The target is a Bacteroidota protein of the glyoxalase/bleomycin resistance protein/dioxygenase superfamily. The site consists mostly of β-strands and a neighbouring loop, and a 91-residue minibinder pairs its fourth strand with one of those strands.

Target sequence: MTFRYARHTTDLKRIEKFYTEIVGLQKLGSFEAHEEYDGIFLGIPGLDWHLEFTVSPEKPHSKFDEDDILVFYKDSPAELASMRSIIERHHIPFETPKNPYWSRYGLMISDPDGYKIMFALKHQS

Starting binder sequence: GRIRLKNLGGFSDELLQRLAAQQLEFVAKASGTDEFADFELTFEVDEANGQNRLVVRVVQLKGKRSKFEHLMPLDFTDEQILAHVKNFNPQ

Co-folded model of the target and the binder:
């Protein structure tokens, strides 16, 4: 099964920079002037999930809740520590999750549009 | 329809022909005919920030003149390249 998360935005370059330089995704593709949309695809080559961001002549009207979270699981404490170092080097402030469940599991930041991103360890047995 | 091929990255002729055929099939299904399918395919290796990537660009030469770009690791096989381009072509 393939999963795509698709979201409207205002600045594809800013979004691309954040998700590649901070989150560590790769640009998988892009398009211009497709049904009046420009867009980018971000993910990891060969995986069955990816993100899509688009820009159109109309501005985004979406709102988000502070509990609307994308979670990127890291495989080890060392990878999570590397993530922390990247975030700190880019001077991005860490945030406190509104749902206290998430306070125990990792690092929360906002992306350029204000959406919450969590980096966490997989819950182990 | 008409296809222009630009092989700037040393891709095999077999791969180029398979990608061109795949693109023609995609357009034929979307329009019901390939008579109006004019596009340019460019194949290259792109060096960025110390990373080399396979790049396939598709430029429609008629109509809305849409542009598409596909980026893949250098170690993708021909089958992985074909699948990637197919997955990220517009529906």
């Amino acid at each position: 099964m393939t999963f795509r998360y698709a979201r409207h935005t205002t600045d594809l370059k800013r979004i691309e920079k954040f998700y590649t330089e901070i989150v560590g995704l790769q640009k998988l593709g892009s398009f211009e002037a497709h049904e009046e949309y420009d867009g980018i695809f971000l993910g990891i080559p060969g995986l069955d999930w990816h993100l899509e961001f688009t820009v159109s002549p109309e501005k985004p009207h979406s709102k988000f809740d502070e509990d609307d979270i994308l979670v990127f699981y890291k495989d080890s404490p060392a990878e999570l520590a590397s993530m922390r170092s990247i975030i700190e080097r880019h001077h991005i402030p860490f945030e406190t999750p509104k749902n206290p469940y998430w306070s125990r599991y990792g690092l929360m930041i906002s992306d350029p549009d204000g959406y919450k991103i969590m980096f966490a360890l997989k819950h182990q047995s | 329809g008409r296809i222009r091929l630009k092989n700037l990255g040393g891709f095999s002729d077999e791969l180029l022909q398979r990608l061109a055929a795949q693109q023609l099939e995609f357009v034929a299904k979307a329009s019901g005919t390939d008579e109006f399918a004019d596009f340019e395919l460019t194949f290259e290796v792109d060096e960025a920030n110390g990373q080399n990537r396979l790049v396939v660009r598709v430029v429609q030469l008629k109509g809305k003149r849409s542009k598409f770009e596909h980026l893949m690791p250098l170690d993708f096989t021909d089958e992985q390249i074909l699948a990637h381009v197919k997955n990220f072509n517009p529906q």

Binder residues K67, E69 and L71 form backbone hydrogen bonds with target E32, S30 and L28, while the binder's loops and second helix supply the surrounding contacts. All structures and changes in binding described here are computational predictions, unconfirmed by measurement.

## Trial 1: S66N/F76Y

In the starting design, binder S66 hydrogen-bonds to the backbone of target A33, and binder F76 rests against target P45. Mutating both loop residues, S66N/F76Y, is predicted to be neutral. N66 only grazes the target, while Y76 keeps the P45 contact and adds a hydrogen bond to the backbone of target G46. Gains and losses may offset each other, and the starting design remains the running best.

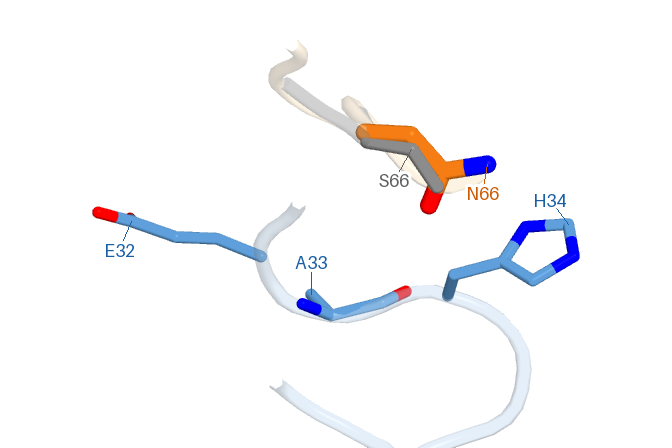
S66N beside target E32, A33 and H34, with the old side chain gray, the new one orange and target residues blue. Here and below, any dashes link polar atoms that lie close in one sampled model; a bond that most other predictions lack is treated as absent in the text.

## Trial 2: P73Y

P73Y replaces a binder loop proline that lies against target P45. Predicted affinity decreases sharply, and no reliable bound arrangement emerges. Proline restricts the backbone, so it may hold this loop in a shape that tyrosine cannot maintain.

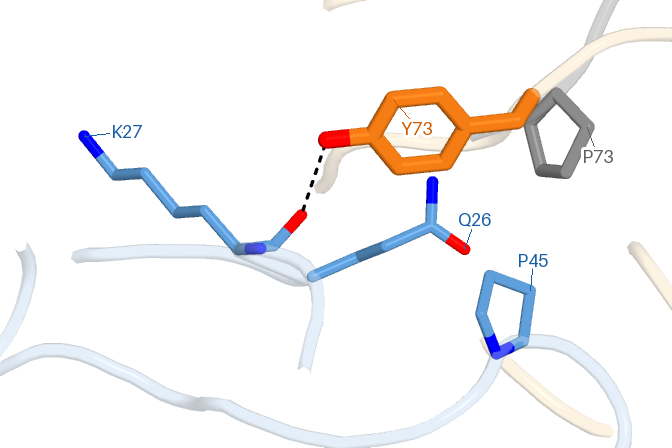
P73Y with target Q26, K27 and P45.

## Trial 3: K64R/L71I

Binder K64 forms a salt bridge with target E35, and binder L71 lies across target K27 and L28. With K64R/L71I, the modelled interaction is about as strong as before. Both new residues keep these contacts, as is reasonable for mutations that preserve positive charge and hydrophobic bulk, respectively.

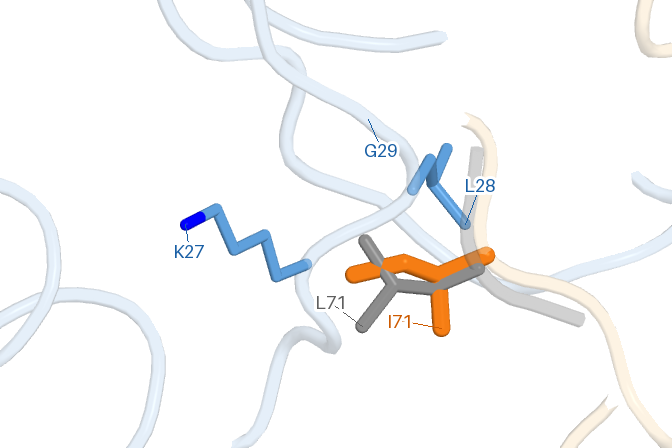
L71I with target K27, L28 and G29.

## Trial 4: K64G

K64G removes the binder side chain that pairs with target E35. Predicted affinity hardly moves. The salt bridge disappears, along with the hydrogen bond from binder S66 to target A33, suggesting that neither contributes much. Charge pairs on loops often gain little over contact with water.

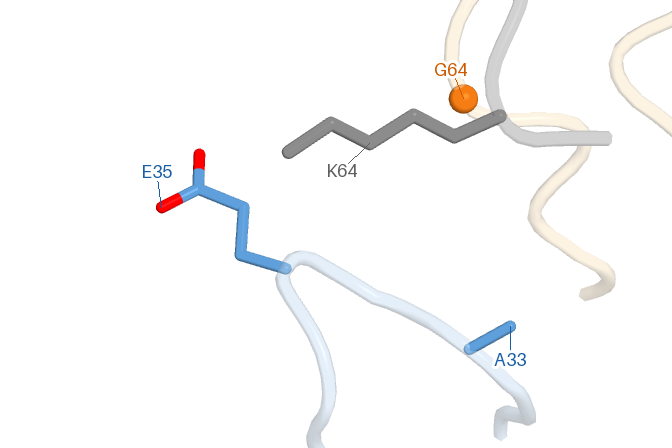
K64G with target A33 and E35.

## Trial 5: K64L/F68V

K64L/F68V changes the same lysine together with a fourth-strand phenylalanine that contacts target F31 and H34. The pair is predicted to be neutral. L64 has no lasting contact, and V68 only brushes target S30 and F31. The aromatic ring therefore seems dispensable, at least in this combination.

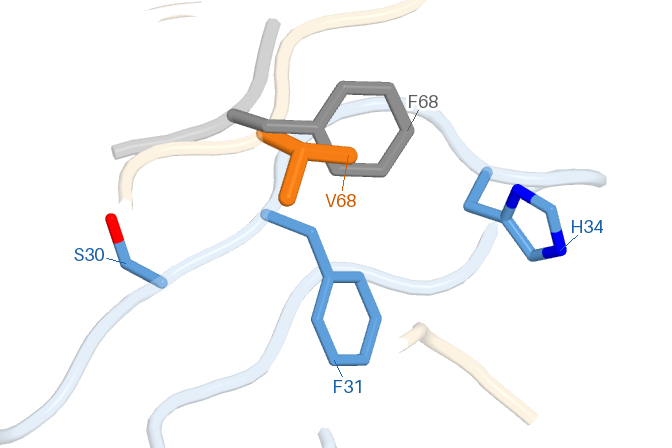
F68V with target S30, F31 and H34.

## Trial 6: L71H

L71H puts a polar ring in place of the binder leucine covering target K27 and L28. The modelled interface neither improves nor deteriorates. Histidine touches both residues and retains the backbone hydrogen bond to L28, which may explain why it is tolerated.

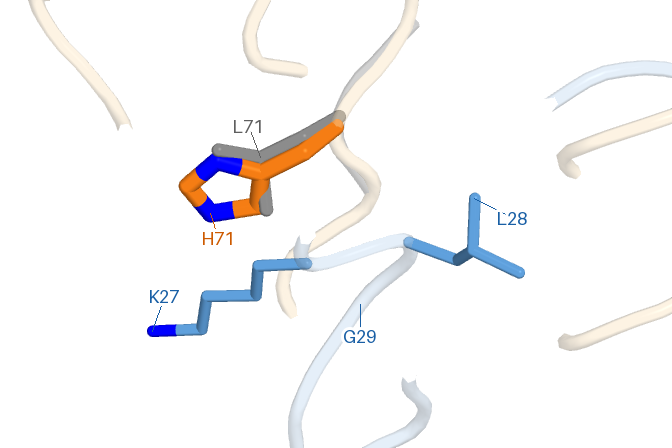
L71H with target K27, L28 and G29.

## Trial 7: P90G

Near the binder's C-terminus, P90 leans on target H34. P90G leaves predicted affinity essentially unchanged. Glycine makes only a glancing contact with H34, so the original packing appears to matter little.

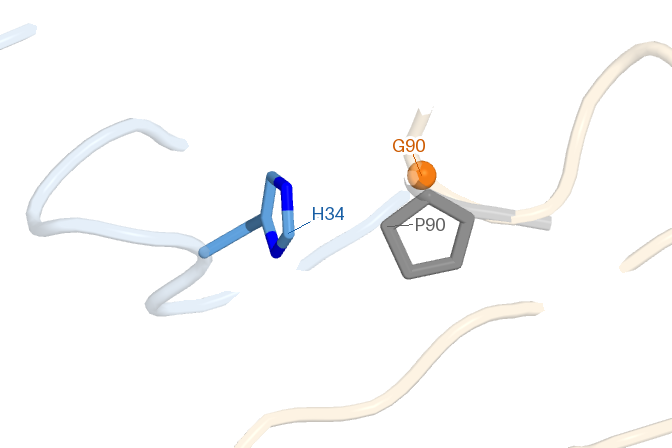
P90G with target H34.

## Trial 8: L71R/F76I

L71R/F76I alters two hydrophobic contacts, the leucine's with target K27 and L28 and the phenylalanine's with target P45. The modelled interaction gets much weaker, and the binder can no longer be placed with confidence. Arginine might be repelled by K27, or isoleucine might fit poorly against P45, but the two effects cannot be separated here.

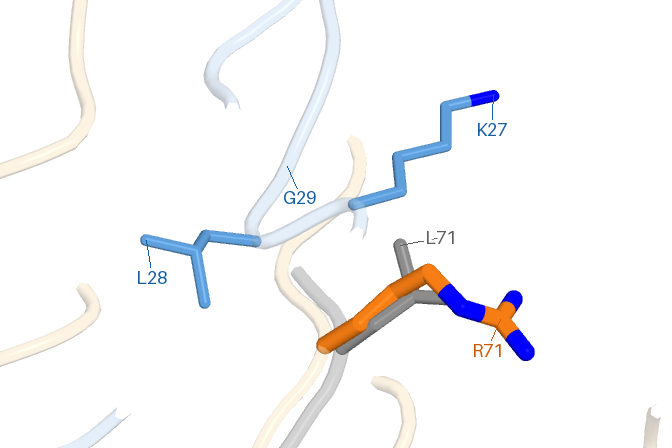
L71R with target K27, L28 and G29.

## Trial 9: H84Y

H84, on the binder's second helix, touches target L28 and hydrogen-bonds to its backbone. H84Y is predicted to be deleterious. Tyrosine makes both interactions too, and although binder S66 loses its hydrogen bond, that loss is tolerated in other trials. The contacts offer no clear explanation.

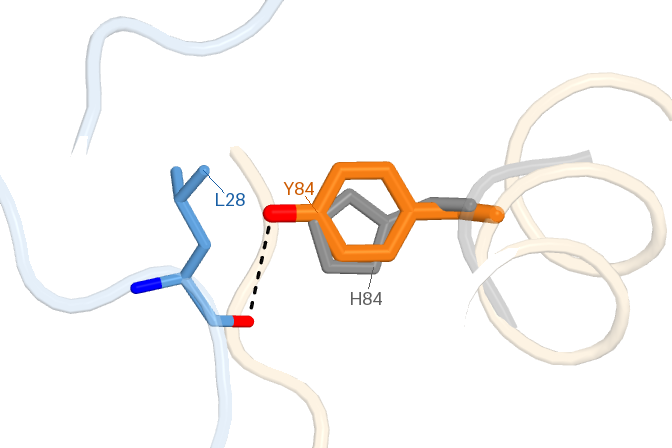
H84Y with target L28.

## Trial 10: P73R

P73R exchanges the binder proline next to target P45 for a long, charged residue. The modelled interface deteriorates severely, leaving no dependable pose. Since tyrosine and arginine fare alike, the likely cause is the loss of proline's compact, rigid ring.

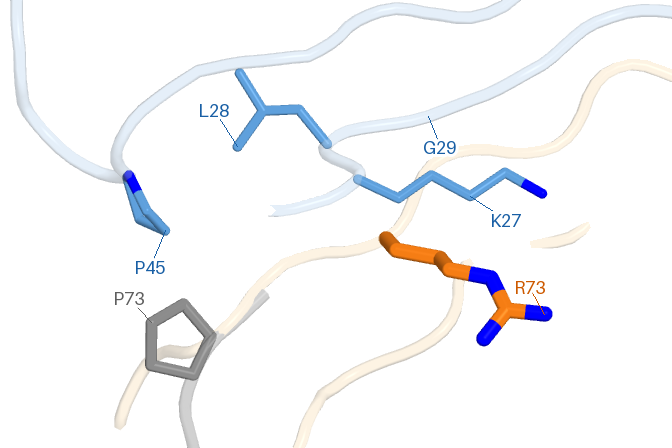
P73R laid onto the earlier design's pose, with target K27, L28, G29 and P45.

## Trial 11: S31A/L71F

Binder S31, in the first helix, has no stable target contact, whereas binder L71 meets target K27 and L28. With S31A/L71F, predicted affinity increases, and this variant becomes the running best. F71 preserves the leucine's contacts and extends to target G29, where the absence of a side chain plausibly leaves room for a flat ring. Alanine may also stabilize the helix, so neither mutation can take sole credit.

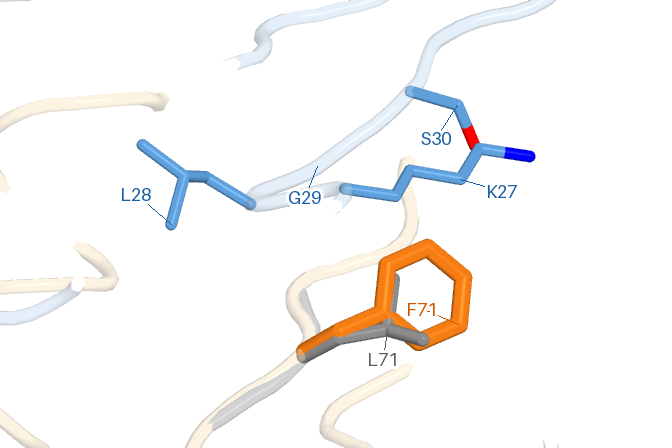
L71F with target K27, L28, G29 and S30.

## Trial 12: K67Q

In the new running best, binder K67 engages target E32 through a backbone hydrogen bond, packing and a salt bridge. K67Q weakens the modelled interaction. Of the three, only the backbone bond survives, and binder S66 and P90 also lose contacts. The lysine's charge probably helps beside the acidic E32.

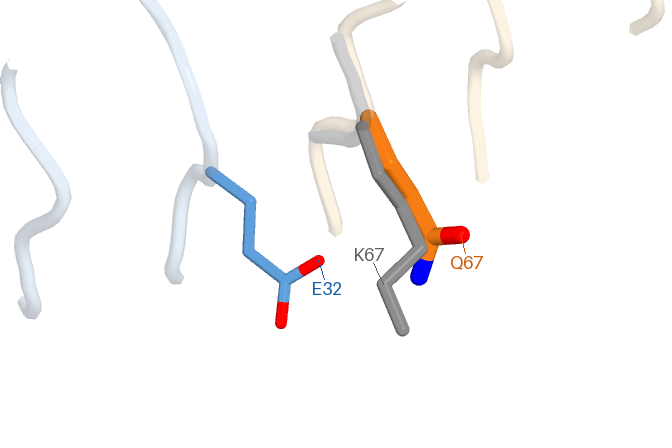
K67Q with target E32.

## Trial 13: K67H

K67H substitutes histidine for that same partner of target E32. Predicted affinity decreases. Histidine, shorter and mostly uncharged, keeps just the backbone bond. Both replacements thus point to a preference for a long, positive side chain.

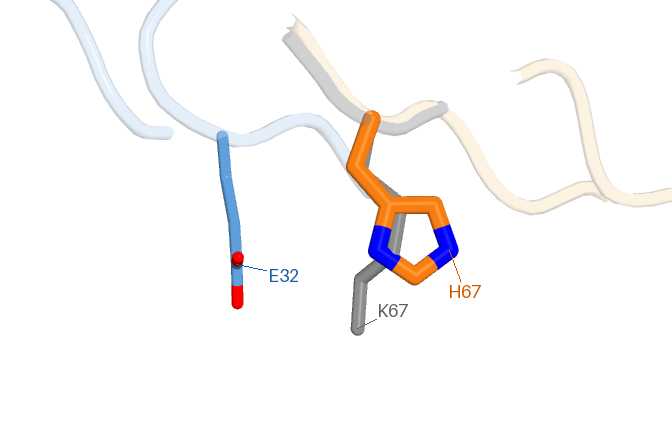
K67H with target E32.

## Trial 14: P73Y

P73Y now replaces the proline facing target P45 in the S31A/L71F background. It is predicted to be strongly deleterious. The tyrosine touches target Q26 and P45 and hydrogen-bonds to the backbone of target K27. These added contacts do not explain the decline, which again suggests a role for proline in shaping the loop.

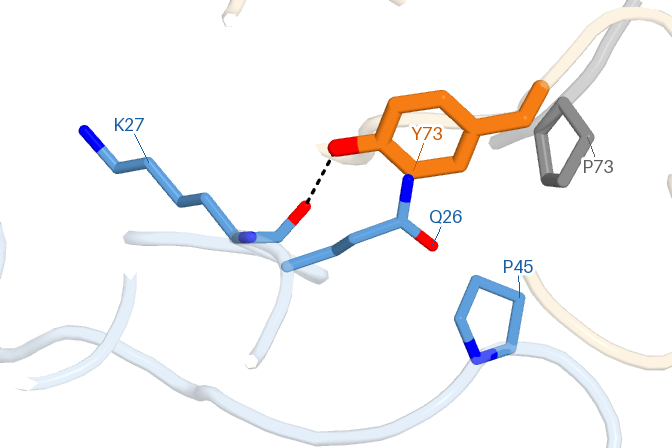
P73Y with target Q26, K27 and P45.

## Trial 15: N52E

N52E adds a negative charge to the binder's third strand, where the asparagine makes no persistent contact with the target. The mutation is predicted to be beneficial and joins S31A/L71F in the running best. The glutamate has no persistent contact either, so the cause is unclear; longer-range electrostatics or an effect on the binder's fold are possibilities.

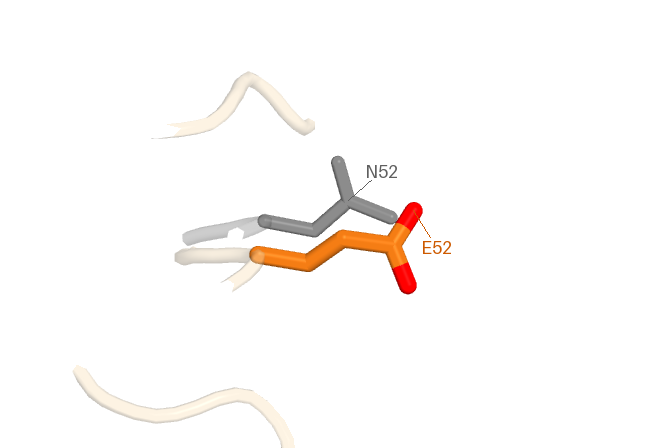
N52E on the binder, with no target residue near enough to be drawn.

## Trial 16: F88V

F88V shrinks a binder loop residue nestled against target L28, F41 and H50. The modelled interface improves, and the mutation is carried forward. Valine keeps L28 and F41 but gives up H50. Meanwhile, the backbones of binder N87 and N89 gain hydrogen bonds to target R4, and binder P90 reaches target F41. The smaller side chain may let the binder's tail settle closer.

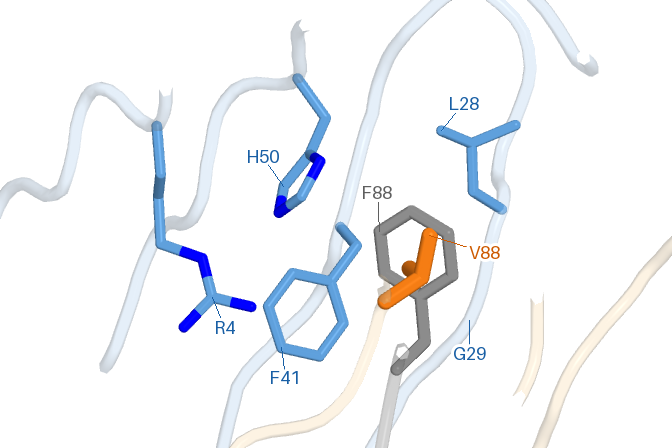
F88V with target R4, L28, G29, F41 and H50.

## Trial 17: S66T

S66T adds a methyl group to the binder serine that hydrogen-bonds to the backbone of target A33. Predicted affinity stays about the same, so the running best keeps serine. Threonine retains the bond and packs against target A33 and H34, while binder K67 regains its intermittent salt bridge with target E32. Extra contacts at this edge of the site apparently add little.

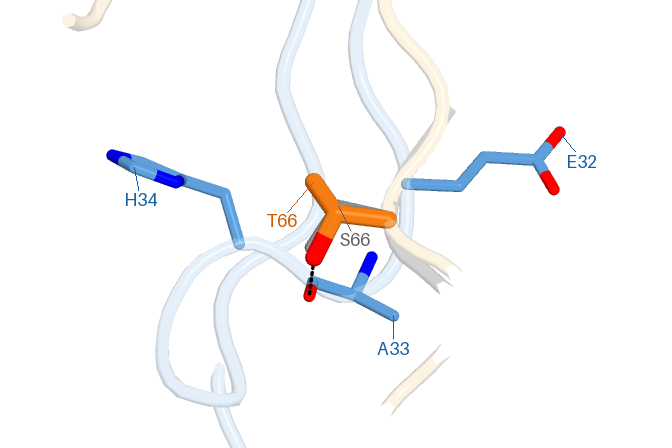
S66T with target E32, A33 and H34.

## The resulting design

The overall best design is S31A/N52E/L71F/F88V. Its interface is modelled with confidence, and its predicted binding is far better than that of the starting design.

Final binder sequence: GRIRLKNLGGFSDELLQRLAAQQLEFVAKAAGTDEFADFELTFEVDEANGQERLVVRVVQLKGKRSKFEHFMPLDFTDEQILAHVKNVNPQ

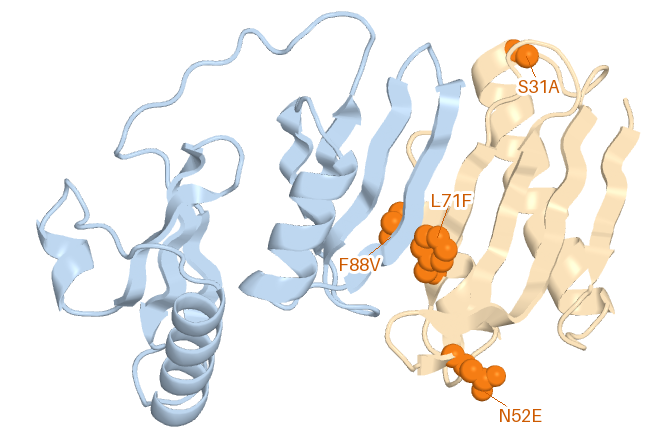
The final complex, with the target pale blue, the binder pale orange and side chains that differ from the start as orange spheres.

Against this target, the predictions favor a binder strand whose positions 67, 69 and 71 pair with the backbone of target E32, S30 and L28. Position 67 does best with lysine beside the acidic E32. Position 71 accepts several uncharged side chains, and phenylalanine, introduced together with binder A31, extends the packing to target G29.

Around that strand, the predictions favor proline at binder position 73 against target P45, histidine at 84 against target L28, and the small hydrophobic valine at 88, with the adjoining backbone bonded to target R4. Either phenylalanine or tyrosine appears acceptable at binder position 76, glutamate is preferred to asparagine at 52, and positions 64, 66, 68 and 90 tolerate the mutations tried. The changes to avoid are replacing P73, removing the charge at 67, placing tyrosine at 84, and combining L71R with F76I.